The nanobody covers one face of a β-sheet on the sporulation protein Cse60 from Nitrosocosmicus. Hydrophobic side chains fill the middle of this surface, and an edge strand bearing positive charges runs along one side. All structures here are computed, and changes in binding are judged by a prediction model's score for the interface rather than by experiment.

Target: MNMTRVKIYHNQQLSDLEKNINEFLKKEEVRRLIDVKFIANSQNDVENYAALILYEENMNPDKEDPQIYE

Starting nanobody, numbered sequentially rather than by an antibody scheme: QVKLEESGGGLVQAGGSLRLSCAASERTSSIAFMAWFRQAPGAEREFVAVIGFSPDLTYYADSVKGRFTISRDNAKVTVYLQMNNLKREDTAVYFCAVSEGHGIDDRGNGIDYWGQGTQVTVSS

In silico complex, binder last:
């Protein structure tokens, strides 16, 4: 059974945020990307970038849980 | 170290409202995310809501969307959870959570500090 999960990243450098997102999406636990919601805030010369990643988790990427369907 | 104190829990009738508060015991400027989790009897702790550096950076579990609102007061280092239209399934111990890191998830990974919890009980 696959579950919808969320991962949220925050960085003050856009390139760091992009690296975090890309590295996360390569993980075996990520079966399918559902959505990425991006938020940027620039006030008082402070840049903040965040991404909310919705994904379908692979409940059994290799042997995580004995409660396997199939 | 940061200590978190929740308040505002209690007994409420279904359809009612409660507002939870969680204050940090010491001021800190490094908090990236503040969140609420809950745990019902016999269940695993589950994600409720998170707020980041901006009021626009919020996310809610599907079970509470449209009924709960998370907010924070950065000057007081306090996070709130406004709970409206409460249902029996909302009965749980609610935990405040804080992260100073760059990432969190809905399983509690990335959380640096947890509160002790406040009981919310919804009766019919």
């Amino acid at each position: 059974m696959n579950m919808t999960r969320v991962k949220i990243y925050h960085n003050q450098q856009l390139s760091d945020l992009e690296k975090n997102i890309n590295e996360f999406l390569k993980k075996e636990e990520v079966r399918r990307l559902i959505d990425v919601k991006f938020i940027a805030n620039s006030q008082n010369d402070v840049e903040n970038y965040a991404a909310l990643i919705l994904y379908e988790e692979n409940m059994n990427p290799d042997k995580e849980d004995p409660q396997i369907y199939e | 170290q940061v200590k978190l104190e929740e308040s505002g829990g209690g007994l409420v009738q279904a359809g009612g409202s409660l507002r939870l508060s969680c204050a940090a015991s010491e001021r800190t400027s490094s908090i990236a995310f503040m969140a609420w989790f809950r745990q019902a009897p016999g269940a695993e702790r589950e994600f409720v809501a998170v707020i980041g550096f901006s009021p626009d950076l919020t996310y809610y579990a599907d079970s509470v969307k449209g009924r709960f609102t998370i907010s924070r007061d950065n000057a007081k280092v306090t996070v709130y959870l406004q709970m409206n239209n409460l249902k029996r399934e909302d009965t749980a111990v609610y935990f405040c959570a804080v992260s100073e890191g760059h990432g969190i998830d809905d399983r509690g990974n990335g959380i640096d500090y947890w509160g002790q919890g406040t009981q919310v009980t919804v009766s019919s």

Each variant is built on the best design so far, called the template. Edited residues always belong to the binder.

## Positions 59 and 106

What does Y59→R + D106→P do? The variant ranks far worse, with no reliable pose. In the template, Y59 in CDR2 lies on target V6, L52 and L54, a greasy patch ill suited to a charge. D106 in CDR3 makes a backbone hydrogen bond with target V6, and proline has no amide hydrogen to donate. Either edit could be responsible.

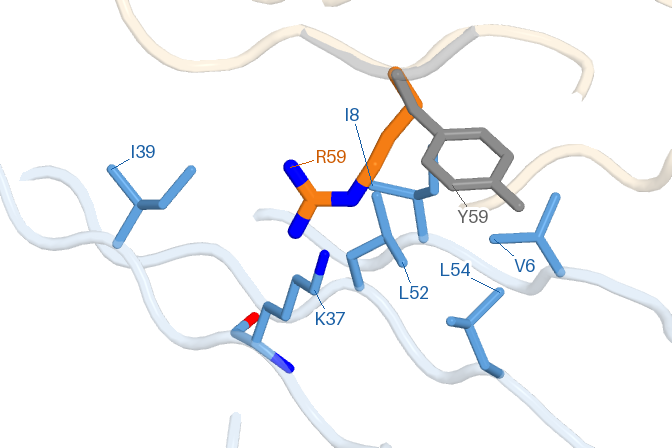
Y59→R overlaid on the template near target V6, L52 and L54, with the old side chain gray, the new one orange and target residues blue. Each close-up shows one of several predicted models, with close polar atoms joined by dashes; the discussion ignores those that don't recur across predictions.

## Positions 30 and 55

How does S30→R + P55→T fare? It is superior by the score and becomes the template. Position 30 makes no lasting contact either way. In CDR2, T55 rests on target N48 and A50, where proline had no steady partner, and neighboring S54 gains a backbone hydrogen bond to target N41. Removing proline may let the loop settle.

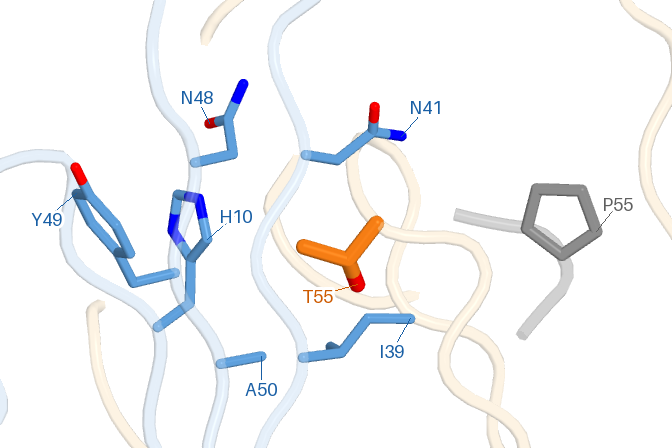
P55→T near target N48 and A50, with the old binder overlaid on the new pose.

## Positions 55 and 102

Is there room for T55→W + H102→W? The result is a much poorer predicted binder. W55 reaches additional target residues, H10 and I39, but binder S54 loses target N48. In CDR3, W102 keeps the backbone pairing with target H10 while giving up histidine's second hydrogen bond and its contacts with target I68 and E70. Broader contact need not mean better fit.

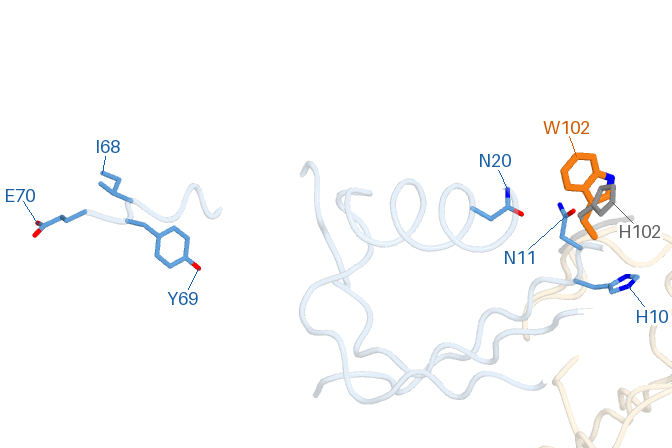
H102→W beside target H10, N11, I68 and E70.

## Positions 54, 104 and 105

What follows from S54→D + I104→V + D105→E? The ranking falls steeply, and the model cannot place the binder confidently. The template's S54 touches target N48, I104 pairs with the backbone of target I8, and D105 lies against target K7. The two new carboxylates may be awkwardly placed, but the effects cannot be separated.

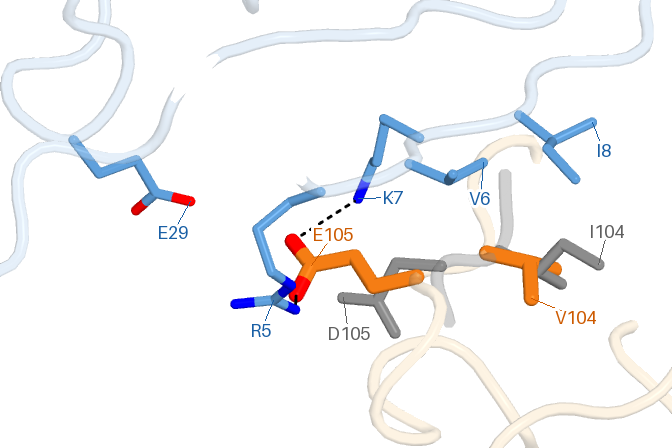
D105→E and I104→V along target R5 to I8.

## Positions 103 and 106

How does CDR3 take G103→V + D106→W? The variant is greatly inferior by the score. V103 leans on target K7 and Y9, where glycine only grazed the strand. W106 keeps the backbone bond to target V6 and adds a hydrogen bond to target Y55, but sacrifices aspartate's salt bridge with target R5. That lost charge pairing is one plausible cause.

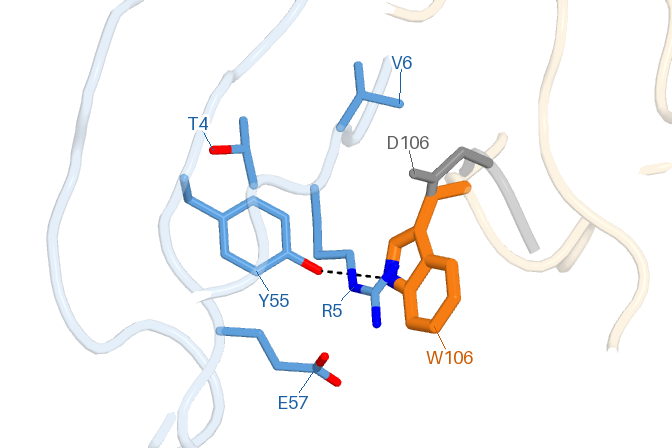
D106→W among target R5, V6 and Y55.

## Positions 33 and 107

And F33→L + R107→N? This pair ranks far worse, leaving no trustworthy pose. F33 in CDR1 had covered target I8, Y9 and H10, a span leucine may be too small to fill. R107 in CDR3 had formed salt bridges with target E29 and E57, which asparagine cannot make.

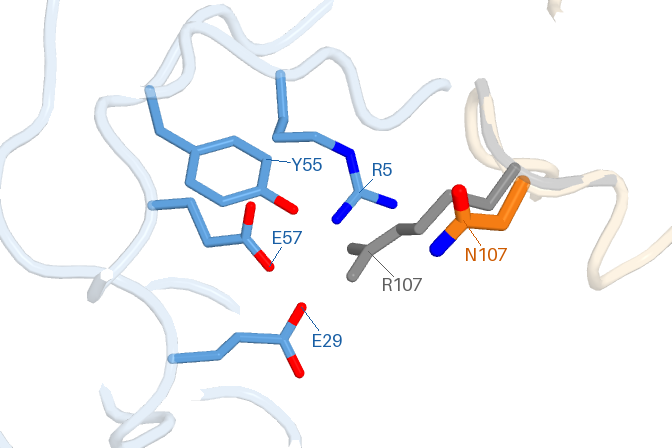
R107→N near target R5, E29 and E57.

## Positions 54, 57 and 103

What comes of S54→Y + L57→V + G103→A? The variant is a better predicted binder and is carried forward. Y54 and V57 keep their predecessors' partners, with valine on target I39, A50 and L52. A103 now packs against target Y9, although binder D106 loses its backbone bond to target V6. Small nonpolar side chains may fit snugly here, but no single edit can claim the gain.

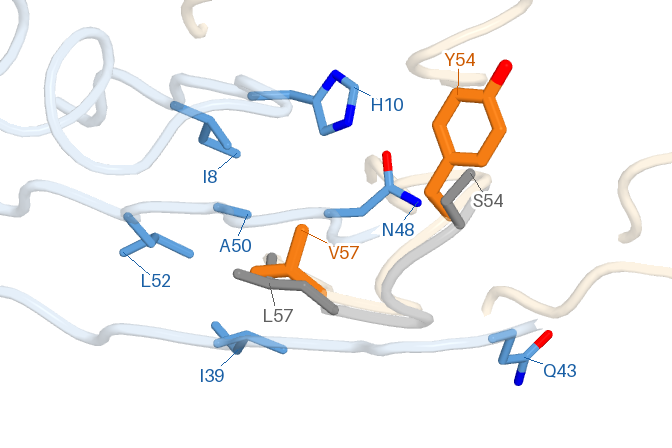
L57→V and S54→Y near target I39, N48, A50 and L52.

## Positions 33 and 106

Can the interface accommodate F33→D + D106→W? It scores far below the template, and no dependable pose emerges. Aspartate would put a charge against hydrophobic target I8 in place of a ring, while tryptophan removes the salt bridge to target R5.

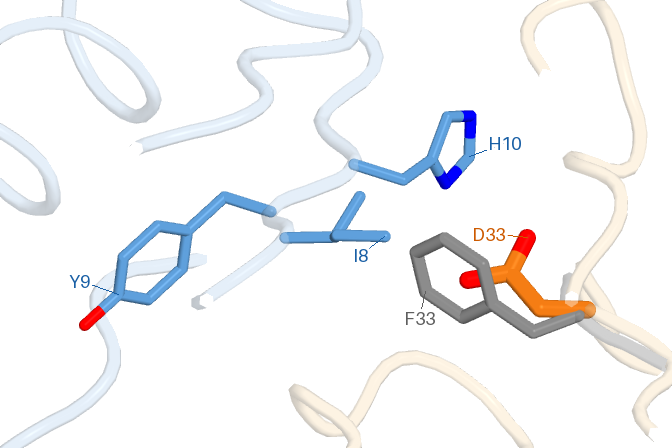
F33→D overlaid on the template near target I8, Y9 and H10.

## Positions 54, 99 and 102

Does Y54→S + S99→V + H102→N matter? The ranking is about level, so the template stays. Serine keeps tyrosine's contacts with target N41 and N48, and position 99 has no steady partner. N102 loses a hydrogen bond but retains the backbone pairing with target H10, suggesting that histidine's extra bond is dispensable.

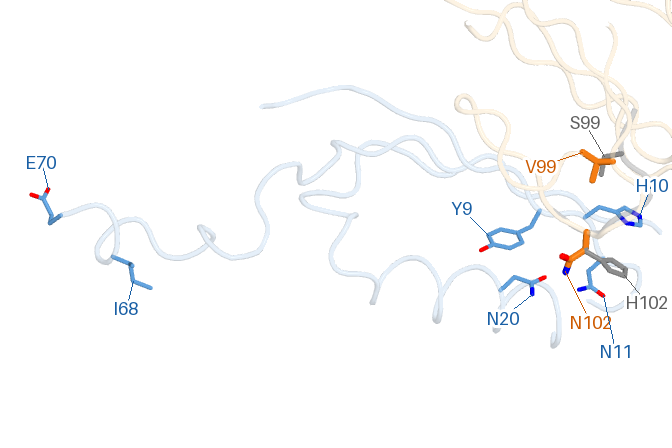
H102→N and S99→V near target Y9, H10 and N11.

## Positions 55, 104 and 105

What happens with T55→S + I104→S + D105→E? The variant is a far poorer predicted binder, without a credible pose. Serine lacks the methyl group that may help T55 sit on target N48 and A50. At 104 it replaces a β-branched residue, the kind that favors strand geometry, possibly loosening the pairing with target I8. D105 only brushed the target, so contacts say little about glutamate's role.

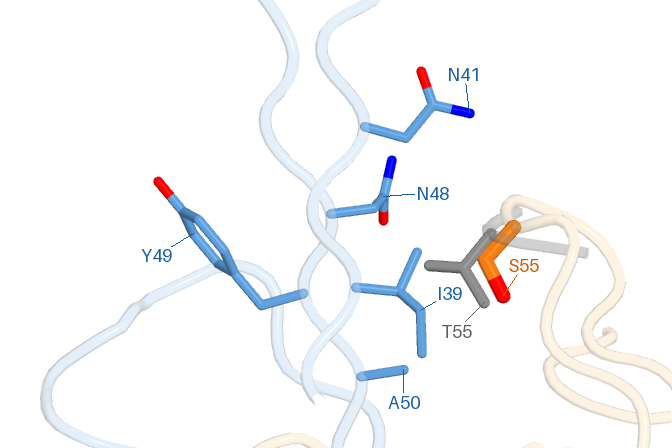
T55→S overlaid on the template near target N48 and A50.

## Positions 59 and 107

Where does Y59→W + R107→Q land? It roughly ties with the template and is not kept. Tryptophan covers target V6, L52 and L54 as tyrosine did. Glutamine forfeits the salt bridges to target E29 and E57, but also removes a positive charge beside target R5, and binder D106 regains its backbone bond to target V6. These effects may cancel.

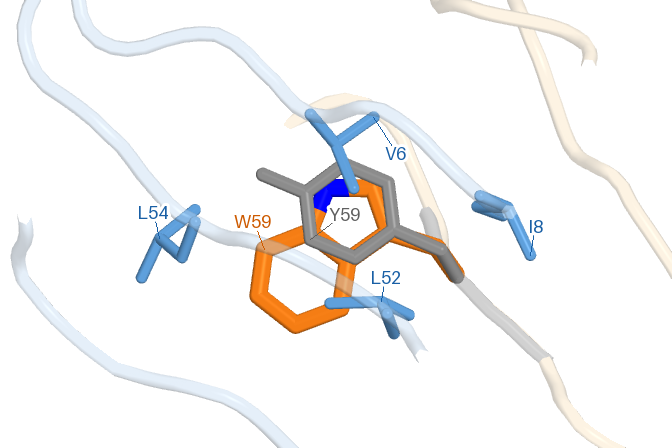
Y59→W over target V6, L52 and L54.

## Positions 103 and 107

What about A103→W + R107→M? Again the score hardly moves, and the template stands. W103 extends across target K7 as well as Y9, so bulk can fit here. M107 still lies against target R5 with no salt bridges, further evidence that arginine's charge is optional.

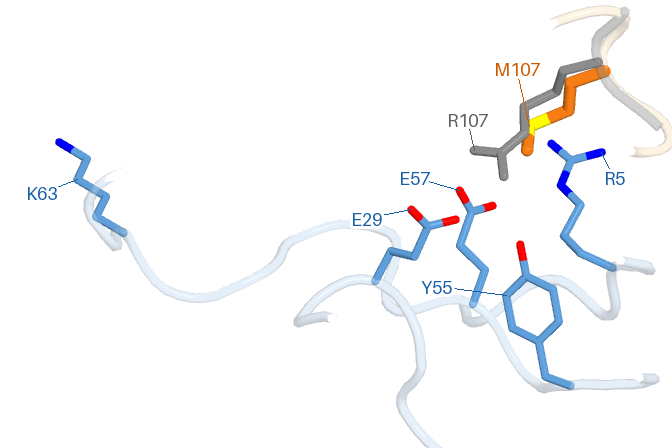
R107→M near target R5, E29 and E57.

## Positions 58, 102 and 105

How does T58→F + H102→L + D105→M rank? Far worse, with the binder's placement uncertain. T58 in CDR2 and D105 made only glancing contacts, while H102 hydrogen-bonded to target H10. Three hydrophobic replacements may disturb the loops, though the contacts single out none.

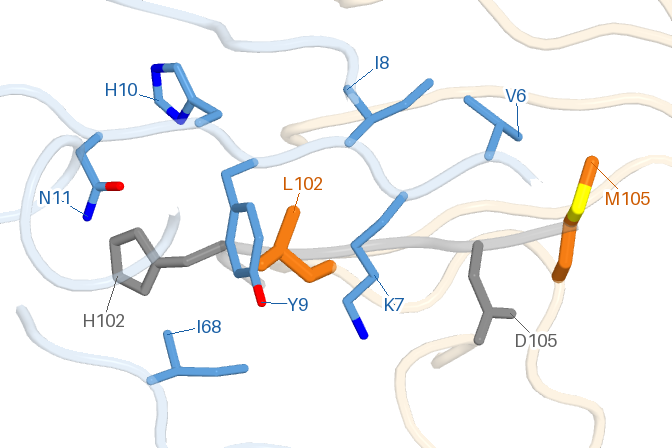
H102→L and D105→M overlaid on the template along target V6 to N11.

## Positions 33 and 106 again

What is the effect of F33→V + D106→F? The variant is far inferior by the score and has no settled pose. Valine is probably too short to span target I8 through H10, and phenylalanine cannot offset the charge of target R5.

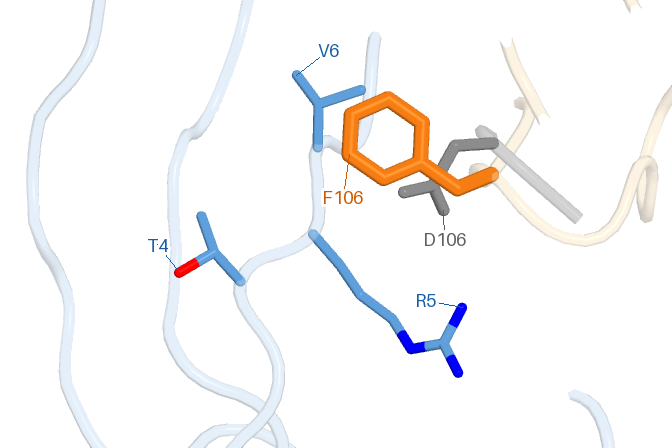
D106→F beside target T4, R5 and V6.

## Positions 32 and 104

What does A32→T + I104→V bring? It ranks better and takes over as the template. T32 in CDR1 packs on target H10, which alanine only skimmed. V104 preserves the backbone bond to target I8, and binder V57 now reaches I8 too, perhaps because the smaller neighbor lets it approach. I104→V was also in an earlier losing variant, showing how a group's result can obscure one edit.

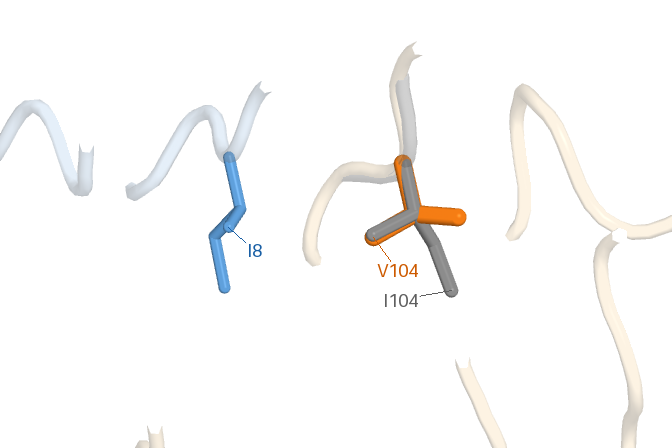
I104→V beside target I8.

## Positions 104 to 106

How does the edge strand receive V104→I + D105→H + D106→W? Predicted binding drops sharply. H105 adds hydrogen bonds to target E29 and Y55, and W106 spreads onto target Y55 and E57. However, the salt bridge to target R5 disappears, binder R107 leaves R5, and binder V57 loses target I8. The new contacts apparently cannot compensate.

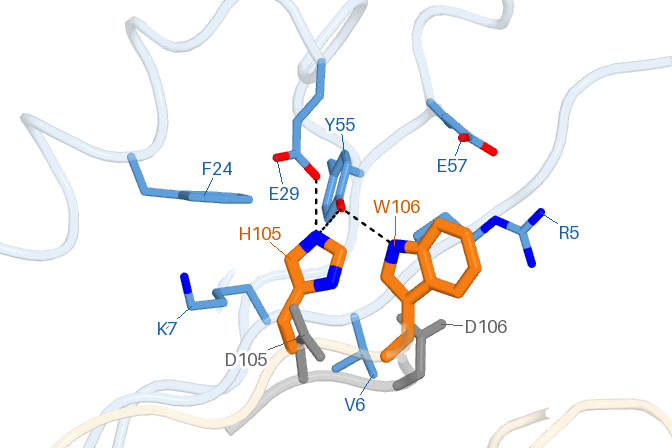
D106→W and D105→H near target R5, E29, Y55 and E57.

## Positions 53, 54 and 103

What changes with F53→M + Y54→S + A103→G? The score is essentially unchanged, and the template remains. Position 53 has no steady contact before or after, S54 keeps target N41 and N48, and G103 sits more loosely on target Y9. Since this undoes two of three edits accepted together, L57→V may have been the useful one.

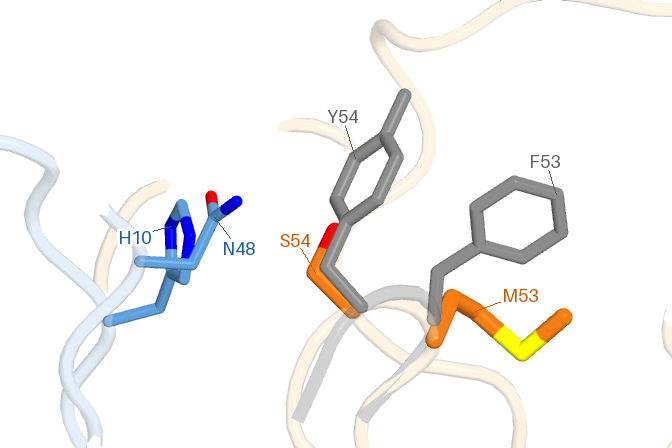
Y54→S and F53→M near target H10 and N48.

## Positions 33 and 54

How does F33→L + Y54→Q compare? It is a poorer predicted binder. Q54 retains tyrosine's contacts, whereas L33 holds only target I8 and lets go of Y9 and H10. Binder V57 also loses target I8 and A50. The missing ring is the likelier cause.

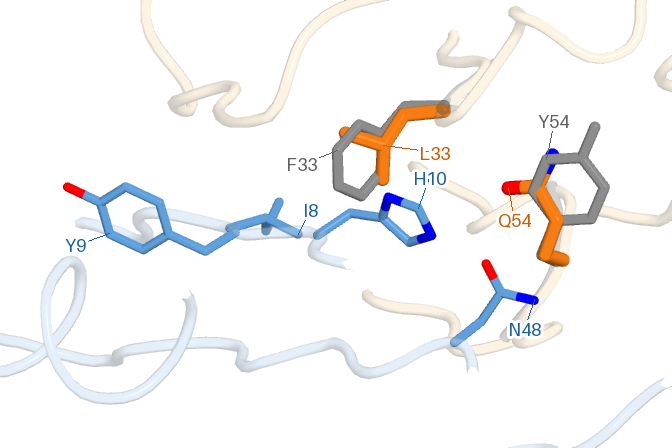
Y54→Q and F33→L near target I8, Y9, H10 and N48.

## Positions 32, 59 and 107

What results from T32→Q + Y59→V + R107→N? The variant ranks much worse. Q32 and N107 hydrogen-bond to target H10 and R5, respectively, where their predecessors packed, and the salt bridge to target E57 goes. V59 gains target I8 but loses L54, while binder F33 and V57 each shed a partner. Thinner cover over the hydrophobic patch may explain the drop.

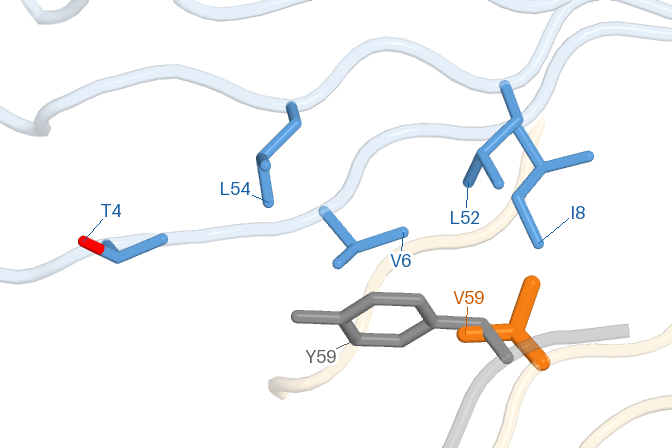
Y59→V near target V6, I8, L52 and L54.

## What the target asks of a binder

The best design carries S30→R + A32→T + S54→Y + P55→T + L57→V + G103→A + I104→V. It ranks far better than the start, and its interface is predicted with confidence.

Final nanobody: QVKLEESGGGLVQAGGSLRLSCAASERTSRITFMAWFRQAPGAEREFVAVIGFYTDVTYYADSVKGRFTISRDNAKVTVYLQMNNLKREDTAVYFCAVSEGHAVDDRGNGIDYWGQGTQVTVSS

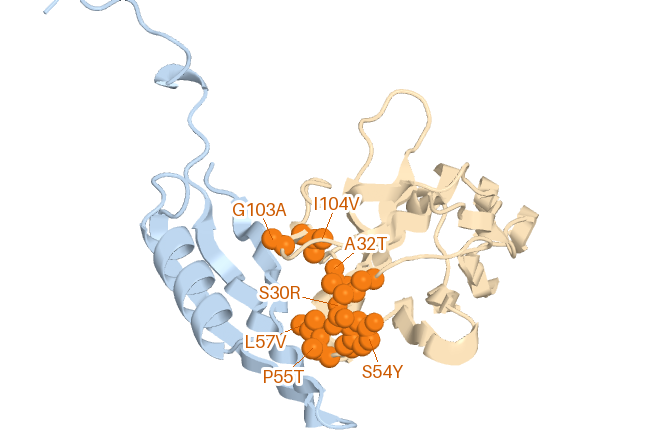
The final complex, with the target pale blue, the binder pale orange and side chains that differ from the start as orange spheres.

The predictions favor hydrophobic cover across the sheet: phenylalanine at binder position 33 over target I8, Y9 and H10, a large aromatic at 59 over target V6, L52 and L54, and valine at 57 among target I8, I39, A50 and L52. Compact threonines at 32 and 55 suit the rim.

Along the edge strand, they favor CDR3 backbone pairing with target H10 and I8, through histidine or asparagine at 102 and a β-branched residue at 104. Aspartates at 105 and 106 complement target K7 and R5. Positions 54, 103 and 107 tolerate more variety, though every variant with N107 ranks far worse.

The edits to avoid appear to be shrinking or charging the aromatics at 33 and 59, putting tryptophan at both 55 and 102, and replacing either aspartate. Because edits always came in groups, these preferences remain inferences from computed structures.